Nanobody substitutions against Klebsiella LpfD

The target was the long polar fimbrial protein LpfD from Klebsiella.

Target sequence: MNKYIPTPIEDKSNQNNQGFACNPGGSIFDTGSLGYISLYFTRPFVGQVTIPPTVILSVYGTRKTGSYSGIPLTQISMSGSVTVPQSCEINTGKAINIDFEDIAANHFKTAGQMPKDFSPHVVNMTVACTNISAGVKIALSFQGMADTNDSTALATTNRDIAVRIENITGVKIPVISGLLPVNFNYPSQTGDTTMKIYPINTTGNLPSGGGFTATATIQAEIE

Starting nanobody, numbered sequentially along the chain: QVQLQESGGGLVQPGGSLRLSCAASGFTGSPSFMSWVRQAPGEGREWVSGISVFGSYKDYADSVKGRFTIARDNVKNTLYLLMDSLKSDDTAVYYCAKLTQNVGIRRVSNYDSWGQGTQVTVSS

Structure prediction before any mutation:
Amino acid sequence: MNKYIPTPIEDKSNQNNQGFACNPGGSIFDTGSLGYISLYFTRPFVGQVTIPPTVILSVYGTRKTGSYSGIPLTQISMSGSVTVPQSCEINTGKAINIDFEDIAANHFKTAGQMPKDFSPHVVNMTVACTNISAGVKIALSFQGMADTNDSTALATTNRDIAVRIENITGVKIPVISGLLPVNFNYPSQTGDTTMKIYPINTTGNLPSGGGFTATATIQAEIE
Amino acid sequence: QVQLQESGGGLVQPGGSLRLSCAASGFTGSPSFMSWVRQAPGEGREWVSGISVFGSYKDYADSVKGRFTIARDNVKNTLYLLMDSLKSDDTAVYYCAKLTQNVGIRRVSNYDSWGQGTQVTVSS
Repeated sequence: MNKYIPTPIEDKSNQNNQGFACNPGGSIFDTGSLGYISLYFTRPFVGQVTIPPTVILSVYGTRKTGSYSGIPLTQISMSGSVTVPQSCEINTGKAINIDFEDIAANHFKTAGQMPKDFSPHVVNMTVACTNISAGVKIALSFQGMADTNDSTALATTNRDIAVRIENITGVKIPVISGLLPVNFNYPSQTGDTTMKIYPINTTGNLPSGGGFTATATIQAEIE
Repeated sequence: QVQLQESGGGLVQPGGSLRLSCAASGFTGSPSFMSWVRQAPGEGREWVSGISVFGSYKDYADSVKGRFTIARDNVKNTLYLLMDSLKSDDTAVYYCAKLTQNVGIRRVSNYDSWGQGTQVTVSS
């Protein structure tokens, strides 16, 4: 019997007309015991796919060539799961450091406003991912401490100052919950996005002198 | 090390057009934000235009908006500047430059790789 029979297999027969169990010299009925199954996926996918129990072979027996029972002697089934993980790396793993430089305190005393004559910083960020299927959206979120007086802005070490993030058209991206969409190219599994970032006064008080800092973790959100 | 080489400069009449190219070689990392910067005789460097890694964001100095178009071809590792409606004020050496930090796209001091420059002269 050939070790490797092409699929689909129908009406393959191994005739054995030697004696049955009643004779010591009788032949043993068998069908072969070695093969390969290769899985071919016609579409990319992400996550886990289960293979339900699926009959891949049915074996029938008969004492007459061409006359088979409708009930197989045995069946072989296959089941299992396949997992395809996905991930993204932001800015090639490099930290983004933003220096707002010196700001005159008397320019920076109006609640809800950036300093007088301040220009928001424009920052471009890259994203490289693996196993992202077409139609899956990628965005960035900014995880950090929200300001006490403006929960959409990132808190700083100065209680009167927070940091605001916007997209390039001026739409606010709240810390924690806000999403900055990534312009993603699925063939290359890469994309970029651009934000505006600037300090704001959140209390209306004149901020104390000295430096201020803020920290956030940038996360890729895969839909 | 990244090496940048500009070309396409020359003498042109006011109202004319030029297309600058910047070929990049020796690139070993991820693509970067790139810009054109110009320097007129006796003046400091002026940021002109920049383009994000995949072209989703393009930006222009006010002095060139509507007249200049930036583009890039990442397969050829080439940056372009299409200059239309040229004025005498556009006369300068034009450099291409690569950003290494992701902040301060318009700040010339944040660019760490520069080409040799190509001369653009606009005169009647």

Every structure and outcome described here was computed, and none rests on a binding measurement.

The first design carried Val53Ala in the binder's CDR2 and was more likely to bind than the start, by the model. The starting nanobody could not be placed reliably on the target, whereas the backbone of Ala53 hydrogen-bonded to target Asp192. Branched valine may have been too bulky to let this loop approach. This design became the current lead.

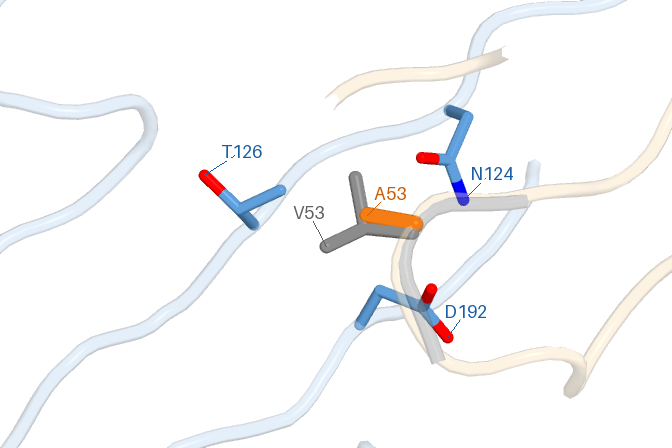
Val53Ala beside target Asn124, Thr126 and Asp192, with the old side chain in gray, the new one in orange and target residues in blue. Dashes in these pictures mark polar contacts in a single prediction; the text counts only contacts that most of the models share.

Phe33Thr, in CDR1, was predicted to be harmful. Phe33 had rested against target Asn124, and with threonine the model found no dependable binding arrangement. A short, polar side chain probably could not replace the broad face of the ring. Phe33 stayed.

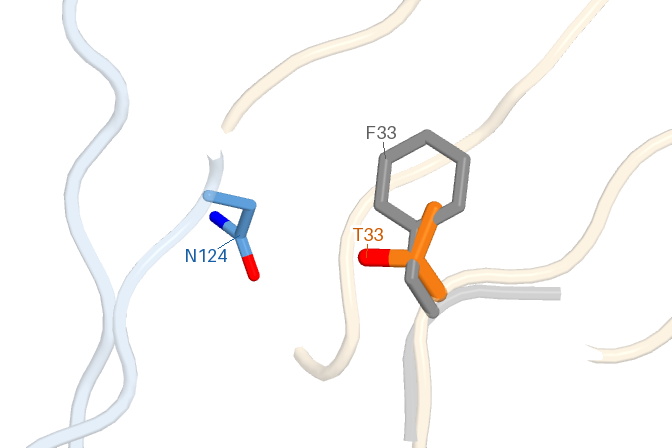
Phe33Thr beside target Asn124.

With Asn102Asp in CDR3, the model judged binding less likely than for the current lead. Asn102 had lain against target Asn124, pairing with it backbone to backbone and making a further hydrogen bond to its main chain. The variant had no reliable placement and was dropped. Aspartate has nearly the same shape as asparagine, which suggests that the added charge or the lost amide donor was responsible.

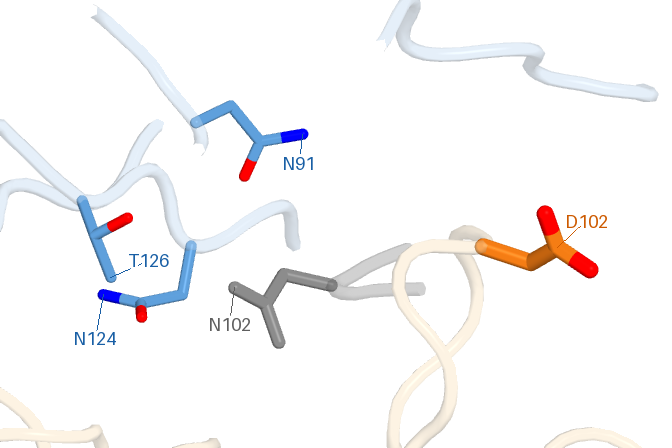
Asn102Asp laid onto the earlier design's pose, near target Asn91, Asn124 and Thr126.

The next design combined Phe54Ser in CDR2 with Arg107Tyr in CDR3, and the pair was predicted to be very harmful. Phe54 had covered target Thr190, Gly191 and Asp192 while its backbone bonded to Asp192, and Arg107 had formed a salt bridge with target Glu101. No convincing complex remained. Tyrosine cannot supply arginine's positive charge, but the effects of the two substitutions could not be separated, and neither was kept.

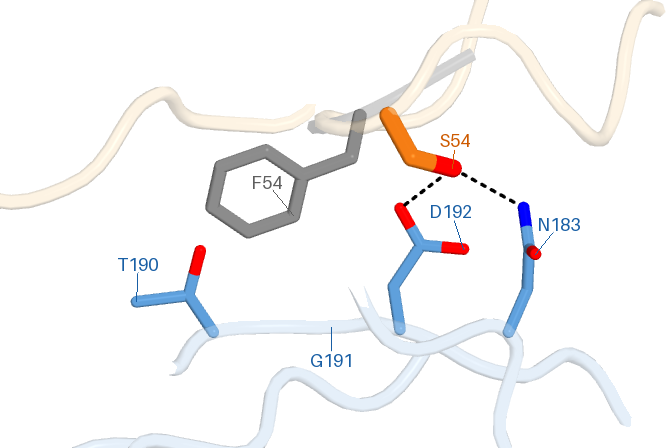
Phe54Ser near target Asn183, Thr190, Gly191 and Asp192.

Gly29Phe in CDR1 and Leu99Pro in CDR3 together made binding far more likely, by the model. Neither position touched the target consistently before or after, so their own contacts did not explain the gain. Elsewhere, hydrogen bonds appeared from the binder's Ala53 backbone and Asn102 to target Asn124, and from binder Gln101 to the backbone of target Asn97. Replacing glycine and introducing proline both restrict a backbone, so either may have helped to shape the loops. Both were carried into the current lead.

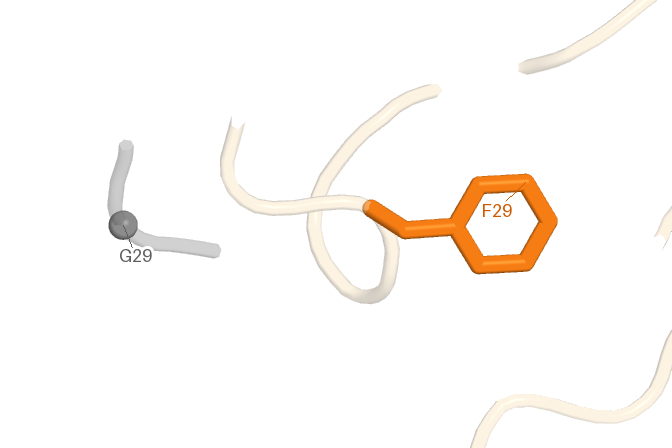
Gly29Phe with the old binder laid onto the new pose and no target residue close enough to draw.

Pro31Phe, in CDR1, was predicted to be harmless but brought no clear benefit. Pro31 had touched target Thr92, and the phenylalanine kept that contact while reaching Thr126, Ala128 and Thr190. The wider footprint alone did not improve the prediction, and the current lead was unchanged.

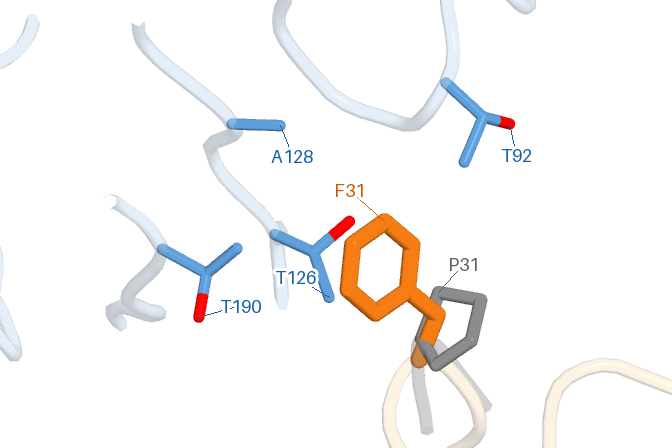
Pro31Phe among target Thr92, Thr126, Ala128 and Thr190.

A design pairing Ala53Gly with Arg107Pro was far less likely to bind, by the model. The Ala53 backbone had hydrogen-bonded to target Asn124 and Asp192, which glycine only grazed. Arg107 had held target Glu101 in a salt bridge, bonded to the Ser119 backbone and leaned on His121, whereas proline made no lasting contact. Binder Pro31 gained contact with target Thr126, but binder Asn102 lost a hydrogen bond to target Asn124. A looser CDR2, the missing charge or a distorted CDR3 could each have contributed, and the pair was discarded.

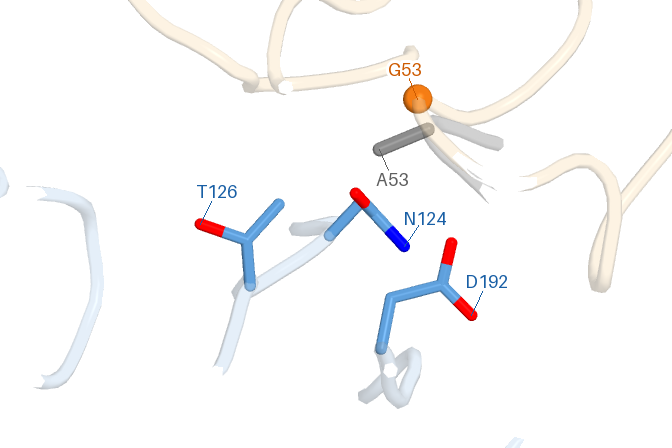
Ala53Gly beside target Asn124, Thr126 and Asp192.

Pro31Phe was then combined with Phe54Gly, and the combination was predicted to be helpful. Phe31 added target Thr126 and Thr190 to the Thr92 contact that proline had made. Gly54 gave up the old ring's packing against target Thr126, Thr190, Gly191 and Asp192 but retained the backbone bond to Asp192. Nearby, binder Ala53 settled against Asp192, and binder Ser56 exchanged its bond to Asp192 and its packing against target Asn183 for a hydrogen bond to Asn183. Binder Asn102 traded a bond to target Asn124 for one to that residue's backbone.

Since Pro31Phe alone had been neutral, the gain appeared to need Gly54, by itself or together with Phe31. Both rings reached the same threonines, so removing one may have made room for the other. This design became the current lead.

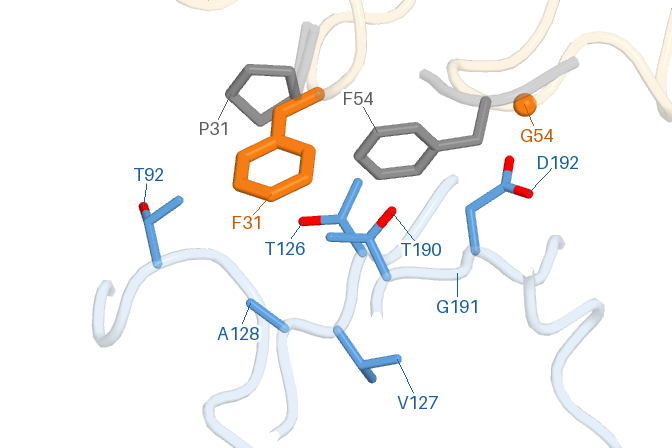
Phe54Gly and Pro31Phe with target residues including Thr92, Thr126, Thr190 and Asp192.

Phe31Thr together with Tyr57Ile, in CDR2, was predicted to be very harmful. Phe31 had covered target Thr92, Thr126 and Thr190, and Tyr57 had lain across target Val122, Ile168 and Thr194. Without the two rings, the binder's position was uncertain. The smaller replacements probably covered these surfaces poorly, though the blame could not be divided. Neither was adopted.

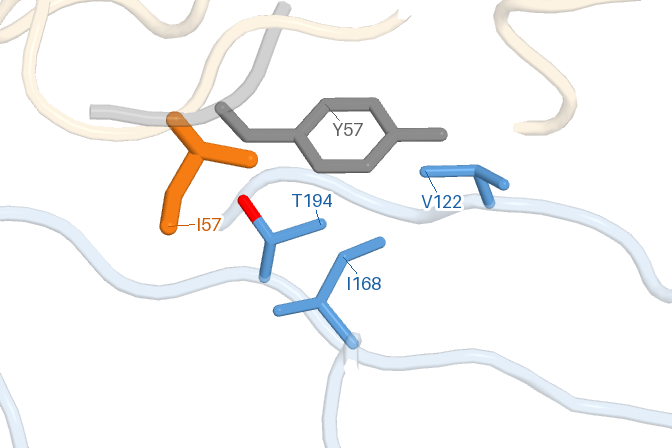
Tyr57Ile facing target Val122, Ile168 and Thr194.

Tyr57Asn on its own left the nanobody far less likely to bind, by the model. Asparagine still reached target Ile168 but lost Val122 and Thr194. This largely nonpolar patch seemed to need a broad side chain able to span it, so Tyr57 remained.

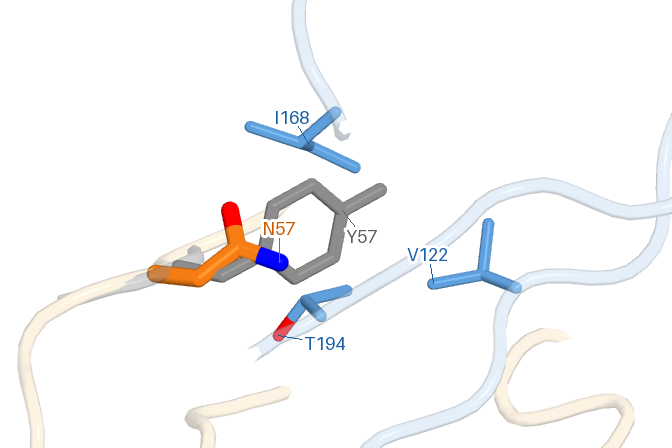
Tyr57Asn facing target Val122, Ile168 and Thr194.

Back in CDR3, Asn102Tyr was predicted to do considerable harm. Asparagine's close, hydrogen-bonded fit against target Asn124 gave way to a complex that could not be modelled with confidence, and the substitution was rejected. Taken with the aspartate result, this suggested that the site suits a small, neutral amide able to bond to the target's backbone.

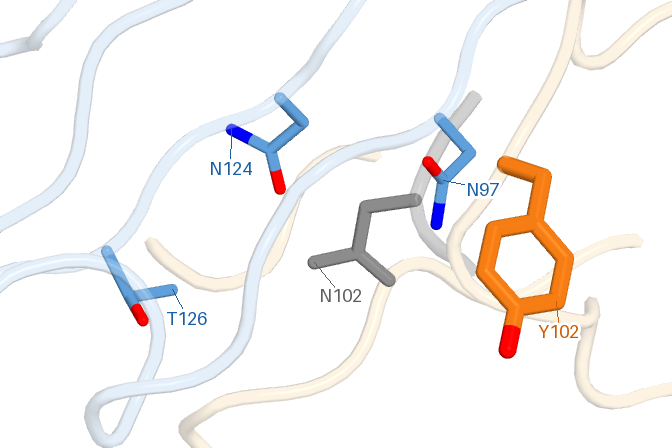
Asn102Tyr laid onto the earlier design's pose, near target Asn97, Asn124 and Thr126.

At the neighboring binder position, Gln101Ser made binding less likely, by the model. Glutamine had hydrogen-bonded to the backbone of target Asn97, while serine found no stable partner, presumably because it was too short to reach that loop. The current lead kept Gln101.

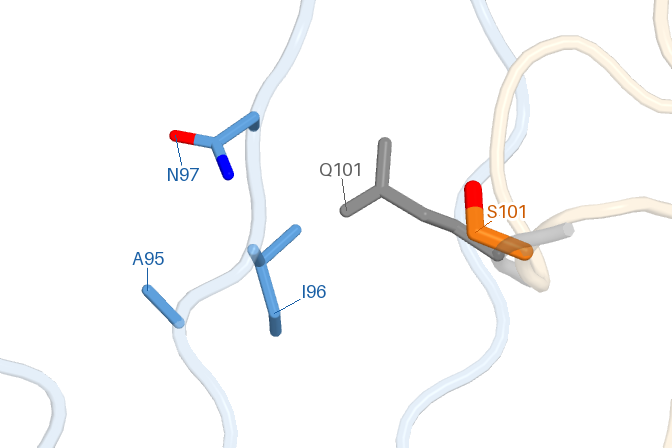
Gln101Ser near target Ala95, Ile96 and Asn97.

The model predicted Phe31Asp to be very harmful. Where the ring had rested on target Thr92, Thr126 and Thr190, aspartate only brushed the first two. Binder Ala53 also lost its backbone bond and packing with target Asp192, and binder Asn102 lost a bond to the backbone of target Asn124. A short, charged group was probably a poor match for the threonine methyl groups, and Phe31 was retained.

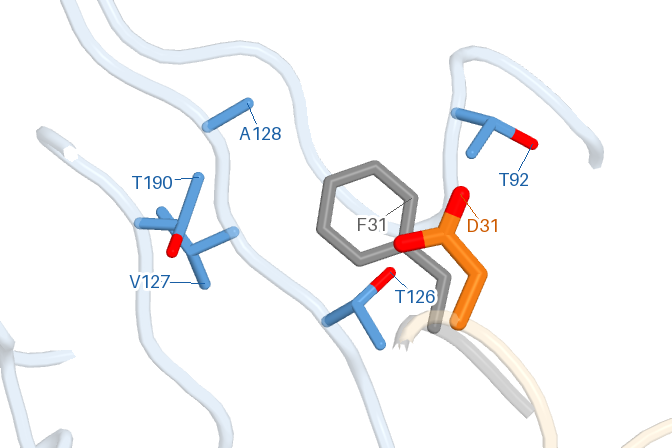
Phe31Asp among target Thr92, Thr126, Val127, Ala128 and Thr190.

Gly54Glu gave a design less likely to bind, by the model. Glutamate preserved the backbone bond to target Asp192, hydrogen-bonded to Thr190 and lay along Thr190, Gly191 and Asp192. Binder Ser52 gained contact with target Asn124, and binder Ser56 switched its bond from target Asn183 to Asp192. However, binder Ala53 no longer packed against Asp192, and binder Asn102 lost a bond to the backbone of target Asn124. Crowding, or a negative charge beside Asp192, may have outweighed the added contacts. Gly54 stayed.

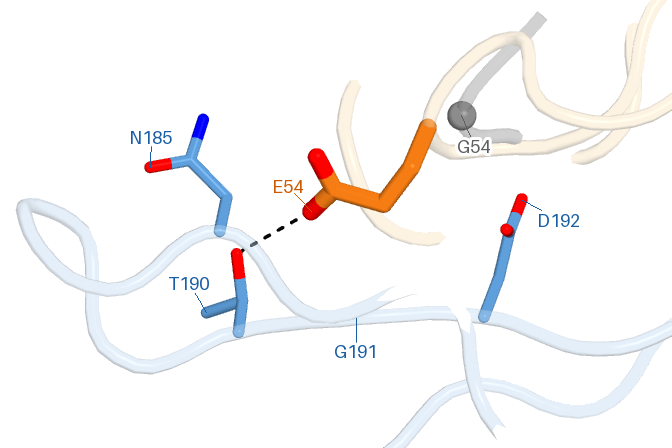
Gly54Glu near target Asn185, Thr190, Gly191 and Asp192.

Gln101Pro and Arg107Asp, both in CDR3, were jointly predicted to be very harmful. The original residues had supplied the bond to the backbone of target Asn97 and the salt bridge to target Glu101, and the variant had no trustworthy placement. Proline lacks a hydrogen-bond donor and aspartate would be expected to repel glutamate, so either could have been responsible. Both were set aside.

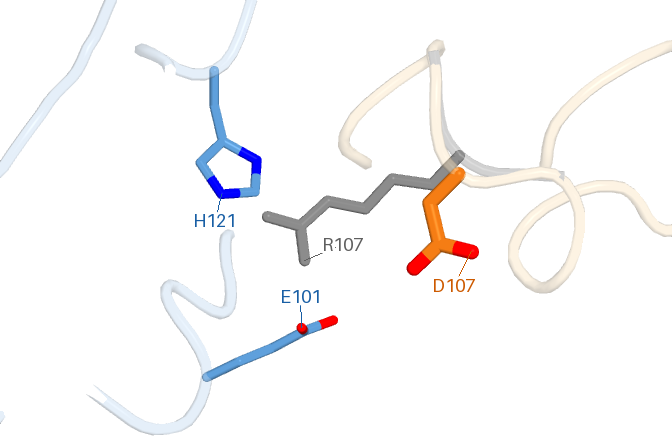
Arg107Asp laid onto the earlier design's pose, near target Glu101 and His121.

The best design overall carried Gly29Phe, Pro31Phe, Val53Ala, Phe54Gly and Leu99Pro. By the model, it was far more likely to bind than the start, and its interface was predicted with confidence.

Final sequence: QVQLQESGGGLVQPGGSLRLSCAASGFTFSFSFMSWVRQAPGEGREWVSGISAGGSYKDYADSVKGRFTIARDNVKNTLYLLMDSLKSDDTAVYYCAKPTQNVGIRRVSNYDSWGQGTQVTVSS

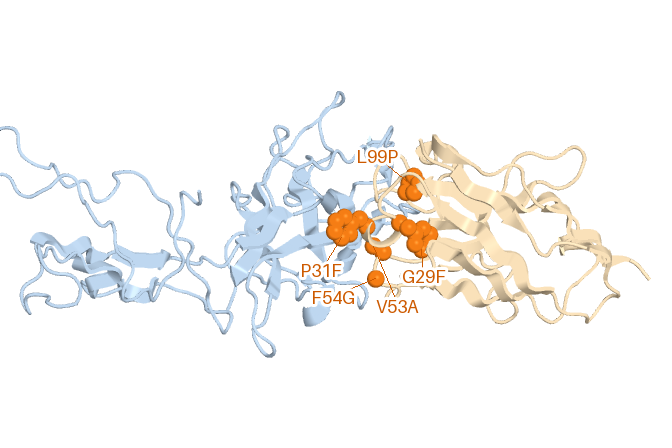
The whole final complex, with the target in pale blue, the binder in pale orange and side chains that differ from the start as orange spheres.

The predictions favored a binder whose CDR3 paired with a target strand, through backbone bonds from Asn102 to target Asn124 and from Gly104 to target Val122. Binder Val103 and Ile105 added nonpolar packing but were never varied. Around this core, the preferred binder residues were a small neutral amide at 102, a long hydrogen-bonding side chain at 101 and probably a positive charge at 107 facing target Glu101, although Arg107 was only changed alongside other residues.

Aromatic rings were favored at binder position 33 against target Asn124, at 57 over target Val122, Ile168 and Thr194, and, alongside Gly54, at 31 over the target's threonines. Small residues at binder positions 53 and 54 suited backbone bonding to target Asp192, and binder Phe29 and Pro99 were favored as a pair despite making no steady contact. The predictions argued against acidic residues at binder positions 31, 54 and 102, against bulk at 102, and against shortening the side chains at 33, 57 or 101.